# A nanobody against a Nif11 domain protein from Acaryochloris

The surface this nanobody covers on its target, a Nif11 domain-containing protein from Acaryochloris, comprises an N-terminal loop, the helix that follows it, and a helical stretch farther along the chain. It mixes greasy side chains with charged ones. Every structure and binding outcome described here comes from a predictive model, and none has been measured.

Target sequence: MSSSSLLLSRKDALHILSEERGRSPAHPLDPSLISKWCADLGFASGLQEFDEAQMAQLRAMNQHYFQGGSRIELLEKMRNPKWYQSPN

Starting nanobody: QVQLQESGGGLVQAGGSLRLSCAASGSISSIFIMGWYRQAPGKQRELVAAITVTGSTKYANSVKGRFTISRDNAANTVYLQMNSLKPEDTAVYYCNVKAATPSGGFADYWGQGTQVTVSS

Folding the sequences together gives this model.
Amino acid sequence: MSSSSLLLSRKDALHILSEERGRSPAHPLDPSLISKWCADLGFASGLQEFDEAQMAQLRAMNQHYFQGGSRIELLEKMRNPKWYQSPN
Amino acid sequence: QVQLQESGGGLVQAGGSLRLSCAASGSISSIFIMGWYRQAPGKQRELVAAITVTGSTKYANSVKGRFTISRDNAANTVYLQMNSLKPEDTAVYYCNVKAATPSGGFADYWGQGTQVTVSS
């Protein structure tokens, strides 16, 4: 955990990720995606709040899939510890 | 580029109330968290209150029950209602916004500060 005292809830994360996909509040992303993505990112099972680094990783995963990337391609990207800091 | 403009500070008697406002403008990506920090002379800047995009809040223990943070997402504006003010609340109050960057991190934006002075 970073020294940040401010954490984003699963509801916050879903809102942010959906907005970045251009989704209205009435048609957000499927909430189950957060659990699946947390598992792929190695976050603790049932994690309910996210720090800045965790949220950055979720956002990068979201962008990867929005651009039509595959899960296999993402897992290969993730071998680089800075994978989520690249714009593309 | 985001600009923040605080308003609503001033001089008030102990026990009084003030309402601070901070409007964010400019090229704004997703705003995750808006908040208020304060800094008294000779002290480090400390968190007063913060609110997330969906309305979850956090308060410093010293202000719980007296201060209320709220936001208007359509106007990109955050408010701090300060009731039952005490001389130890005297400080410069700074608006803070945490927003997305294209590189996948957060950028912190800070206002110039607004003085709050509580006289006994």

Residues are numbered sequentially along each chain, without an antibody numbering scheme. The nanobody's three binding loops are CDR1, CDR2 and CDR3. Each trial mutates the parent sequence, meaning the best design up to that point, and is compared with it.

## The N-terminal loop and the edges of the site

Trial 1 changes the binder's Ile33 to Leu in CDR1 and Thr52 to Ile in CDR2, and predicted binding is greatly reduced. In the parent, Ile33 rests on the target's Leu6 and Leu8, while Thr52 touches Leu8 and hydrogen-bonds to Asp12. Isoleucine lacks the hydroxyl for that bond, a plausible cause, but the model cannot place this variant reliably and either mutation could be responsible.

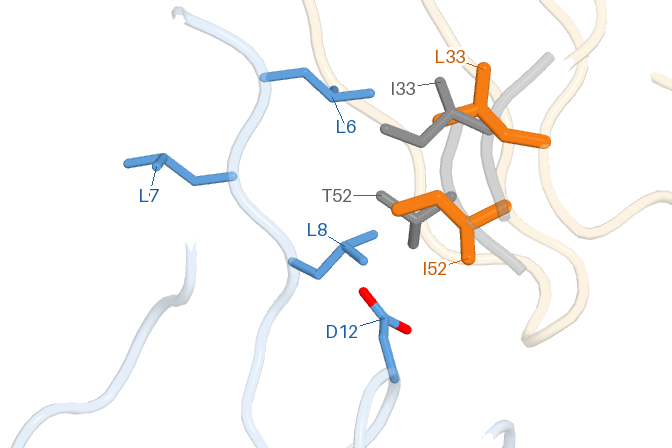
Thr52 to Ile and Ile33 to Leu near Leu6, Leu8 and Asp12, with old side chains gray, new ones orange and target residues blue. The close-ups each come from a single predicted structure, whose polar contacts are dashed; only those that persist from model to model count as bonds in the text.

Trial 2 takes Ile33 to Glu and Thr52 to Tyr. Computed binding again drops steeply, with no dependable pose. Glutamate would bring a charge to the target's leucines, and tyrosine carries its hydroxyl on a ring that may be too large for threonine's place.

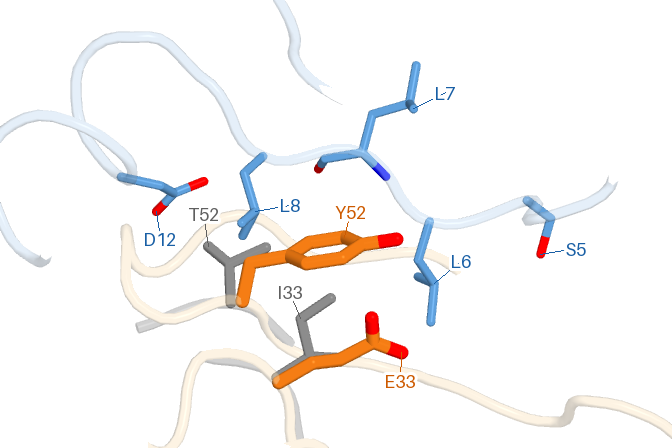
Thr52 to Tyr and Ile33 to Glu, laid onto the parent's pose near Leu6, Leu8 and Asp12.

Trial 3 swaps Lys58 to Arg in CDR2, leaving predicted binding about unchanged. Lysine lies along the target's Ser5 and Leu6 and hydrogen-bonds to the Ser5 backbone; arginine keeps only the Leu6 contact. The salt bridge from the binder's Lys98 to the target's Glu52 also disappears, so neither polar link seems essential.

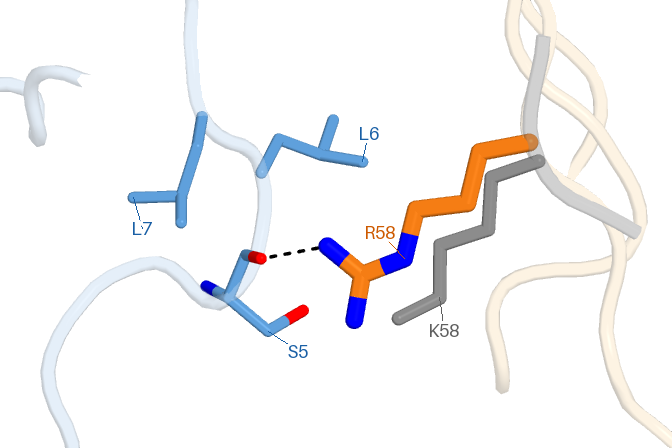
Lys58 to Arg beside the target's Ser5, Leu6 and Leu7.

In trial 4, Phe106 to Asn in CDR3 makes little difference to computed binding. The ring had leaned on the target's Glu52 and Met55, whereas the amide hydrogen-bonds to Arg59. A polar contact may be compensating for lost packing, and the parent stays.

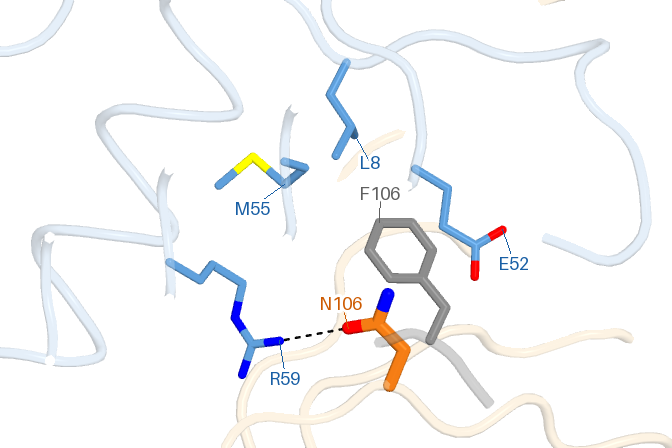
Phe106 to Asn among the target's Leu8, Glu52, Met55 and Arg59.

Trial 5 combines Ser30 to Tyr in CDR1 with Ala100 to Trp in CDR3, and the modelled interaction gets weaker. Both original residues only graze the target. Tyr30 now hydrogen-bonds to its His15 and Glu19, and both rings reach Ile16, with Trp100 also meeting Arg59. However, the binder's Phe32 loses Ile16 and Arg59, and its Val53 loses Asp12. The newcomers appear to displace existing packing.

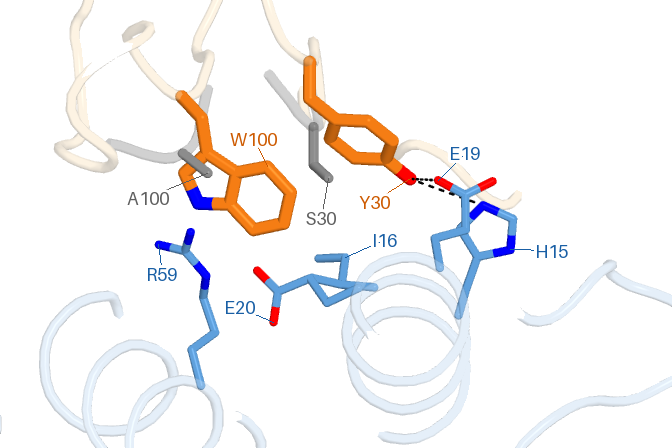
Ser30 to Tyr and Ala100 to Trp near His15, Ile16, Glu19 and Arg59.

Trial 6 mutates Lys98 to Met and Phe106 to Arg, both in CDR3. By the model, this variant is far less likely to bind, and its placement is uncertain. Methionine cannot make lysine's salt bridge to the target's Glu52, but trial 3 lost that link harmlessly. A charged arginine near the target's Met55 and Arg59 may be the trouble, though the mutations are not separated.

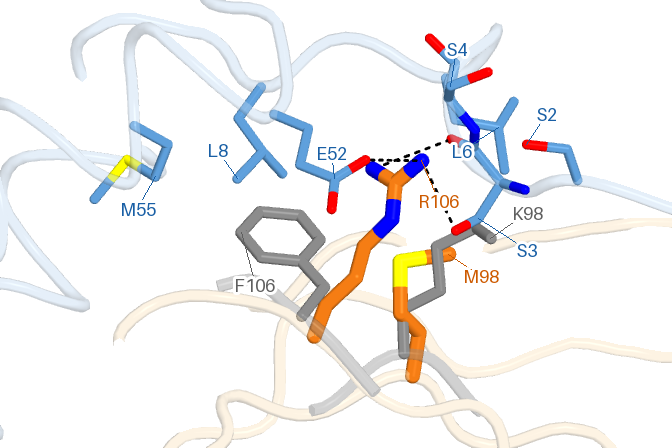
Phe106 to Arg and Lys98 to Met near Leu6, Leu8, Glu52 and Met55.

## The helix bearing Asp12 and Glu19

Trial 7 pairs Thr52 to Asn with Pro102 to Val in CDR3, which is expected to reduce affinity severely. No reliable pose emerges. Pro102 has no lasting target contact, so suspicion falls on the binder's position 52, although removing a proline can alter a loop. Asparagine can donate hydrogen bonds, but perhaps not with the geometry the target's Asp12 needs.

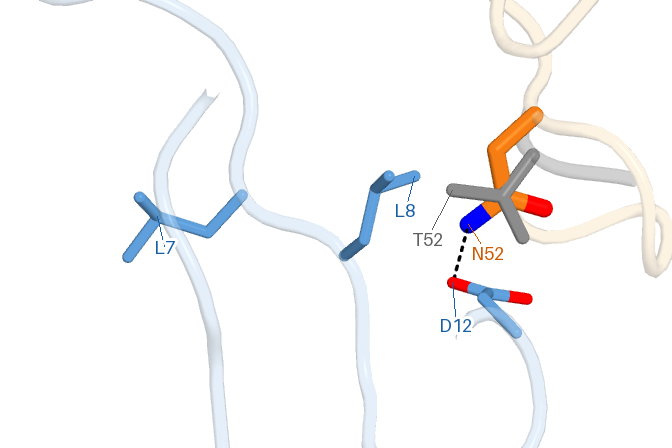
Thr52 to Asn beside the target's Leu7, Leu8 and Asp12.

With Ser30 to Gly and Pro102 to Lys in trial 8, predicted binding holds steady. Glycine skims the target's Glu19 much as serine did, and residue 102 still finds no stable partner. The binder's Lys58 hydrogen bond and Lys98 salt bridge are lost, again without evident cost. The parent is retained.

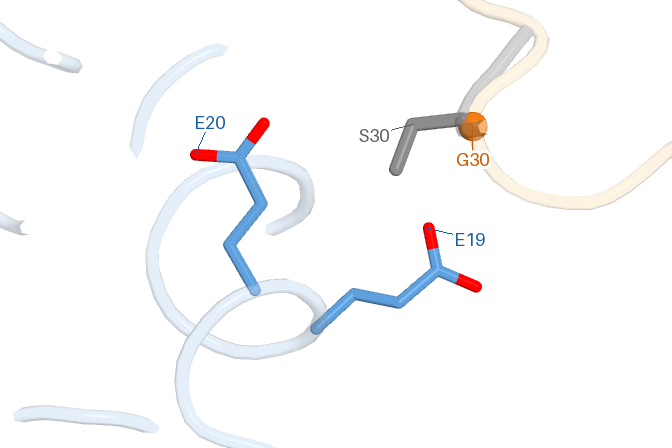
Ser30 to Gly near the target's Glu19 and Glu20.

Trial 9 makes Ser30 to Tyr alone, and computed binding goes down. The tyrosine hydrogen-bonds to the target's His15 and presses against Ile16 and Glu19. Meanwhile the binder's Phe32 leaves Leu8, Val53 leaves Asp12, and Lys58 loses its bond to Ser5. Tyrosine is thus unfavorable even without Trp100, probably because accommodating its ring shifts the neighboring contacts.

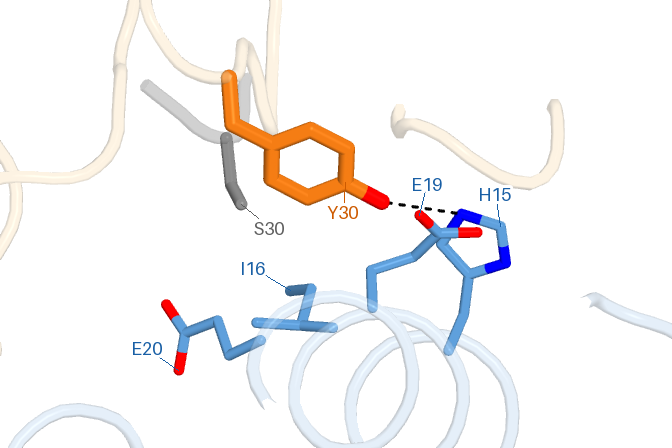
Ser30 to Tyr against the target's His15, Ile16, Glu19 and Glu20.

Trial 10 changes Val53 to Asn in CDR2 and Lys98 to Arg. The modelled interaction becomes much weaker, with no trustworthy pose. The parent's valine nestles against the target's Asp12, His15 and Ile16, where an amide would offer less nonpolar surface. Arginine preserves the charge at 98, making Asn53 the likelier, though unproven, cause.

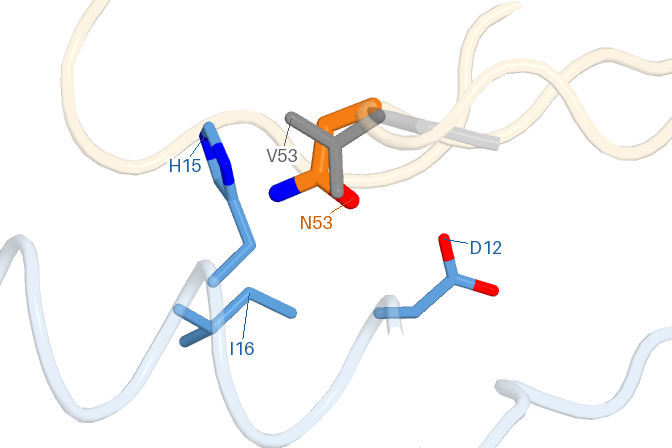
Val53 to Asn, laid onto the parent's pose beside Asp12, His15 and Ile16.

## The Arg59 helix and the Asp12 contact

Trial 11 changes Gly104 to Tyr in CDR3, and predicted binding is improved. Glycine offered only a backbone hydrogen bond to the target's Arg59. Tyrosine keeps it and lays its ring across Ala56, Arg59, Ala60 and Gln63, reaching Pro87 too. Small alanines and the hydrocarbon stem of an arginine plausibly make a good bed for a flat ring. The binder's Phe106 also gains a backbone bond to Glu52, while the Lys98 salt bridge goes. This variant becomes the parent sequence.

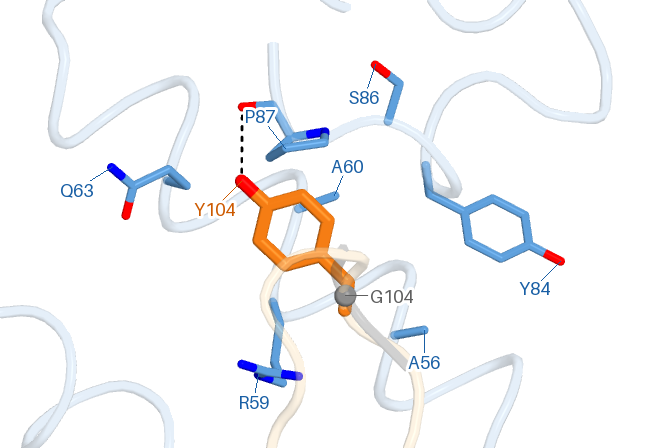
Gly104 to Tyr by the target's Ala56, Arg59, Ala60, Gln63 and Pro87.

Trial 12 introduces Thr52 to Leu and, in CDR3, Ser103 to Leu. Computed binding falls sharply, and the model settles on no firm pose. Ser103 only brushes the target's Tyr84 and Gln85, whereas Thr52 touches Leu6 and Leu8 and bonds to Asp12. Leucine cannot supply that bond, and once again a larger residue at 52 accompanies a heavy loss.

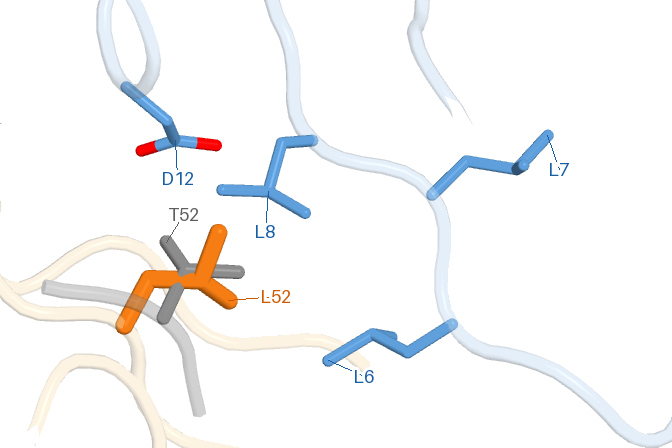
Thr52 to Leu near the target's Leu6, Leu8 and Asp12.

Trial 13 brings Thr52 to Ser together with Phe106 to Met, a pair expected to enhance affinity. Serine gives up threonine's packing but preserves the hydrogen bond to the target's Asp12, suggesting that a compact hydroxyl is what counts. Methionine keeps the packing and backbone bond with the target's Glu52, while shedding Leu8 and Met55. These thinner contacts do not explain the gain, and neither mutation can be credited alone. Both enter the parent sequence.

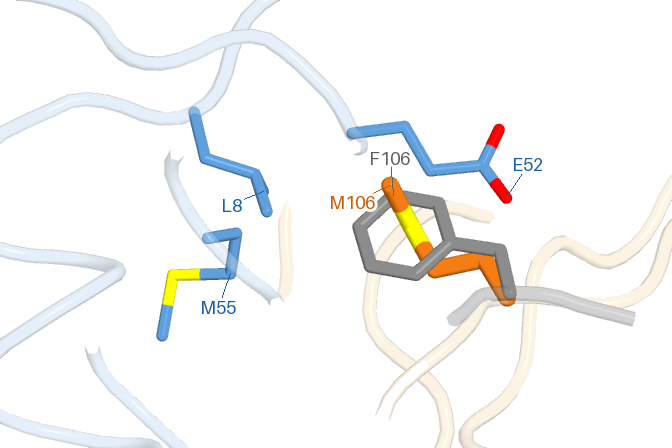
Phe106 to Met beside the target's Leu8, Glu52 and Met55.

In trial 14, Thr54 to Asp in CDR2 and Pro102 to His make binding far less likely, by the model. Thr54 sits against the target's Lys11, Asp12 and His15, bonding to Asp12 through both backbone and side chain. Aspartate replaces this with a close approach of negative charges, the probable cause, since His102 stays clear of the target. The binder's Ser30 also loses a hydrogen bond it has acquired to Glu19. The Lys98 salt bridge returns, but the binder's Asp108 ends up near the like-charged Glu52.

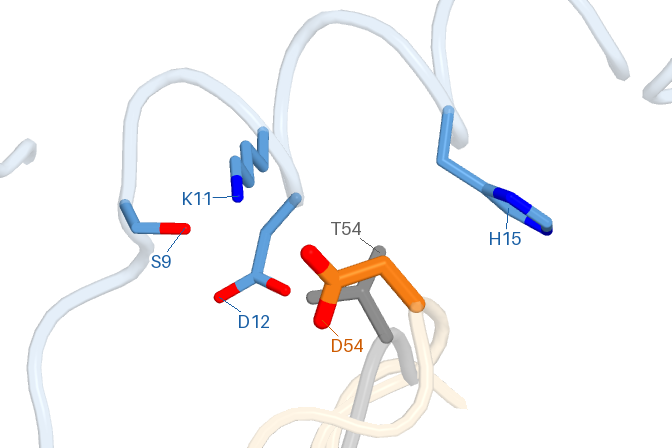
Thr54 to Asp among the target's Ser9, Lys11, Asp12 and His15.

## Around Glu52 and the target's N-terminus

Trial 15 alters Gly105 to Arg and Met106 to Trp in CDR3, with essentially no change in predicted binding. Arg105 loses glycine's backbone bond to the target's Arg59 and makes only glancing contacts. Trp106 retains the Glu52 interactions and reaches Leu8. A loss and a gain may cancel, and neither mutation is kept.

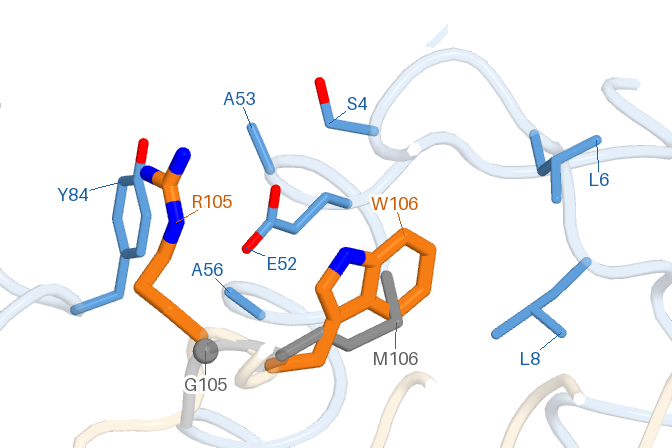
Met106 to Trp and Gly105 to Arg near Leu8, Glu52 and Ala56.

After Asp108 to Asn in trial 16, also in CDR3, the modelled interaction is about as strong as before. Aspartate hydrogen-bonds to the target's Ser3, while asparagine merely brushes Met1. Chain ends are often mobile, which may be why this bond seems worth little. The parent keeps Asp108.

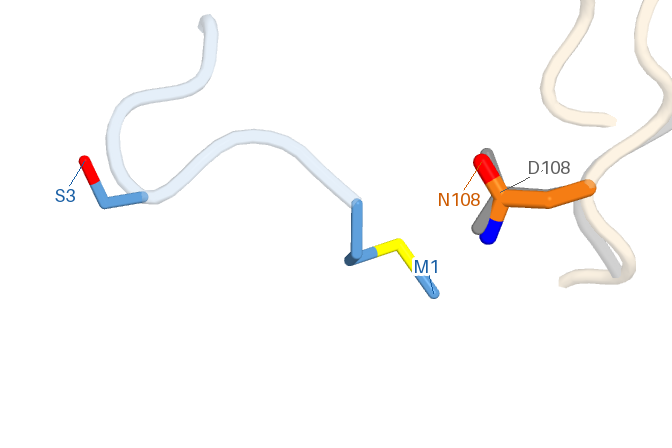
Asp108 to Asn near the target's Met1 and Ser3.

## The His15 and Ile16 patch and the Ala60 surface

Trial 17 makes Val53 to Ile and Ala100 to Gly, and computed binding goes up. Isoleucine meets the same target residues as valine, Asp12, His15 and Ile16, and its extra carbon may fill the space better. Glycine, like alanine, hardly reaches Arg59, but could let CDR3 relax. The partners are unchanged and the two effects cannot be separated. Both mutations pass into the parent sequence.

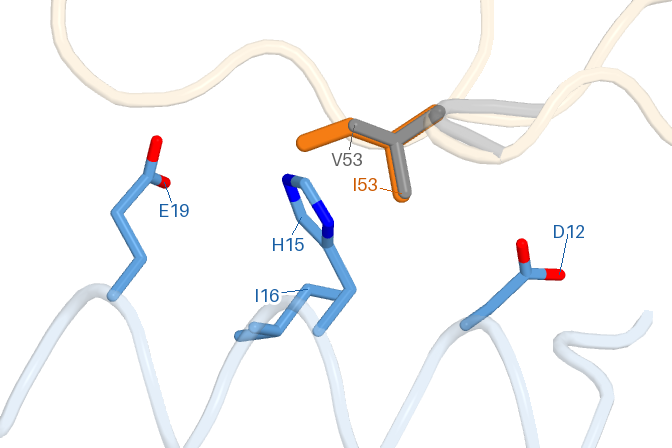
Val53 to Ile against the target's Asp12, His15, Ile16 and Glu19.

Trial 18 changes Ile53 to Thr and Tyr104 to Leu, and predicted binding is much reduced. Threonine still touches the target's Asp12, His15 and Ile16, but is smaller and more polar. Leucine holds Arg59 and Ala60, including the backbone bond, yet misses Ala56 and Gln63. Each mutation plausibly gives up useful nonpolar coverage, in unknown shares.

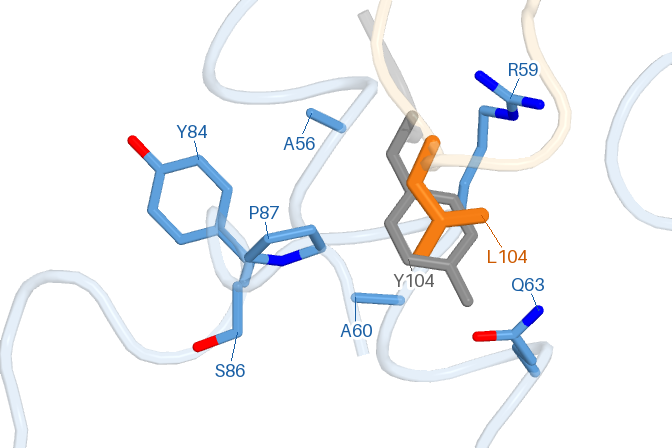
Tyr104 to Leu by the target's Ala56, Arg59, Ala60 and Gln63.

In trial 19, Ile53 to Arg and Pro102 to Met weaken the modelled interaction. Arginine forms a salt bridge with the target's Glu19 and still touches Ile16, but abandons Asp12 and His15, and the binder's Ser30 loses its bond to Glu19. With Met102 making no lasting contact, the likely lesson is that an exposed salt bridge does not repay the lost packing.

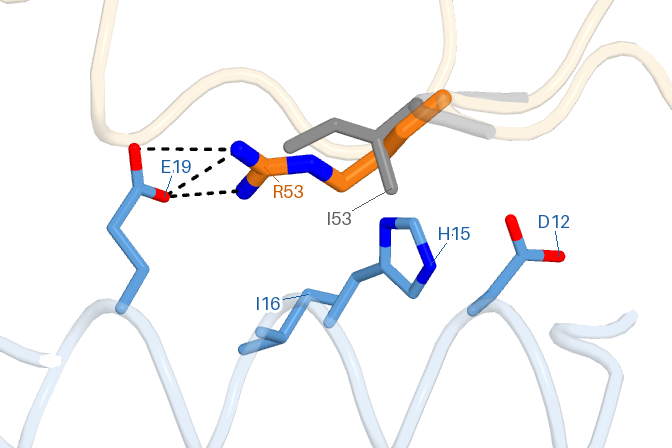
Ile53 to Arg near the target's Asp12, His15, Ile16 and Glu19.

## The whole interface

The best design overall comes from trial 17 and carries Thr52 to Ser, Val53 to Ile, Ala100 to Gly, Gly104 to Tyr and Phe106 to Met. Its predicted binding is far better than the starting nanobody's, and the model is confident of its interface.

Final nanobody: QVQLQESGGGLVQAGGSLRLSCAASGSISSIFIMGWYRQAPGKQRELVAAISITGSTKYANSVKGRFTISRDNAANTVYLQMNSLKPEDTAVYYCNVKAGTPSYGMADYWGQGTQVTVSS

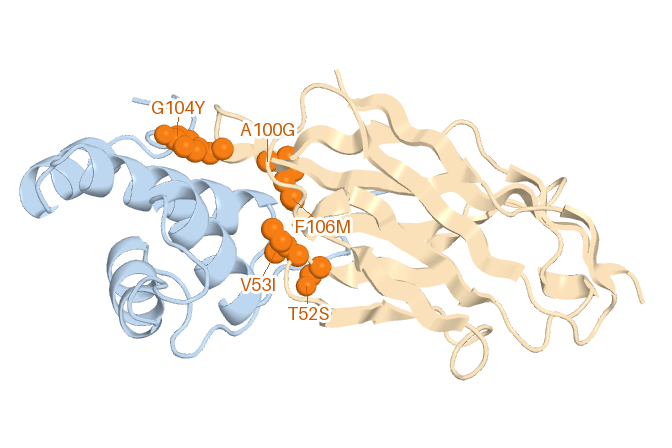
The final complex, with the target pale blue, the binder pale orange and side chains that differ from the start as orange spheres.

The predictions favor a binder whose CDR2 fits closely around the target's Asp12. That means small hydroxyl side chains at binder positions 52 and 54, flanking a branched hydrophobic residue at 53 that covers His15 and Ile16. The binder's Phe32, Ile33 and Ala50 supply nonpolar contact with the target's Leu6 and Leu8. On the other helix, the predictions favor tyrosine at 104, the only gain traced to a single mutation, with CDR3 backbone bonds to the target's Arg59 and Glu52. Position 106 accepts varied uncharged side chains, and position 30 is best kept small.

They disfavor a larger residue at 52, a polar or charged one at 53, and a negative charge at 54, although each was tested alongside another mutation. They also disfavor tyrosine at 30, whose new contacts come at the expense of established ones, and give little reason to pursue peripheral salt bridges or hydrogen bonds to the target's N-terminal tail.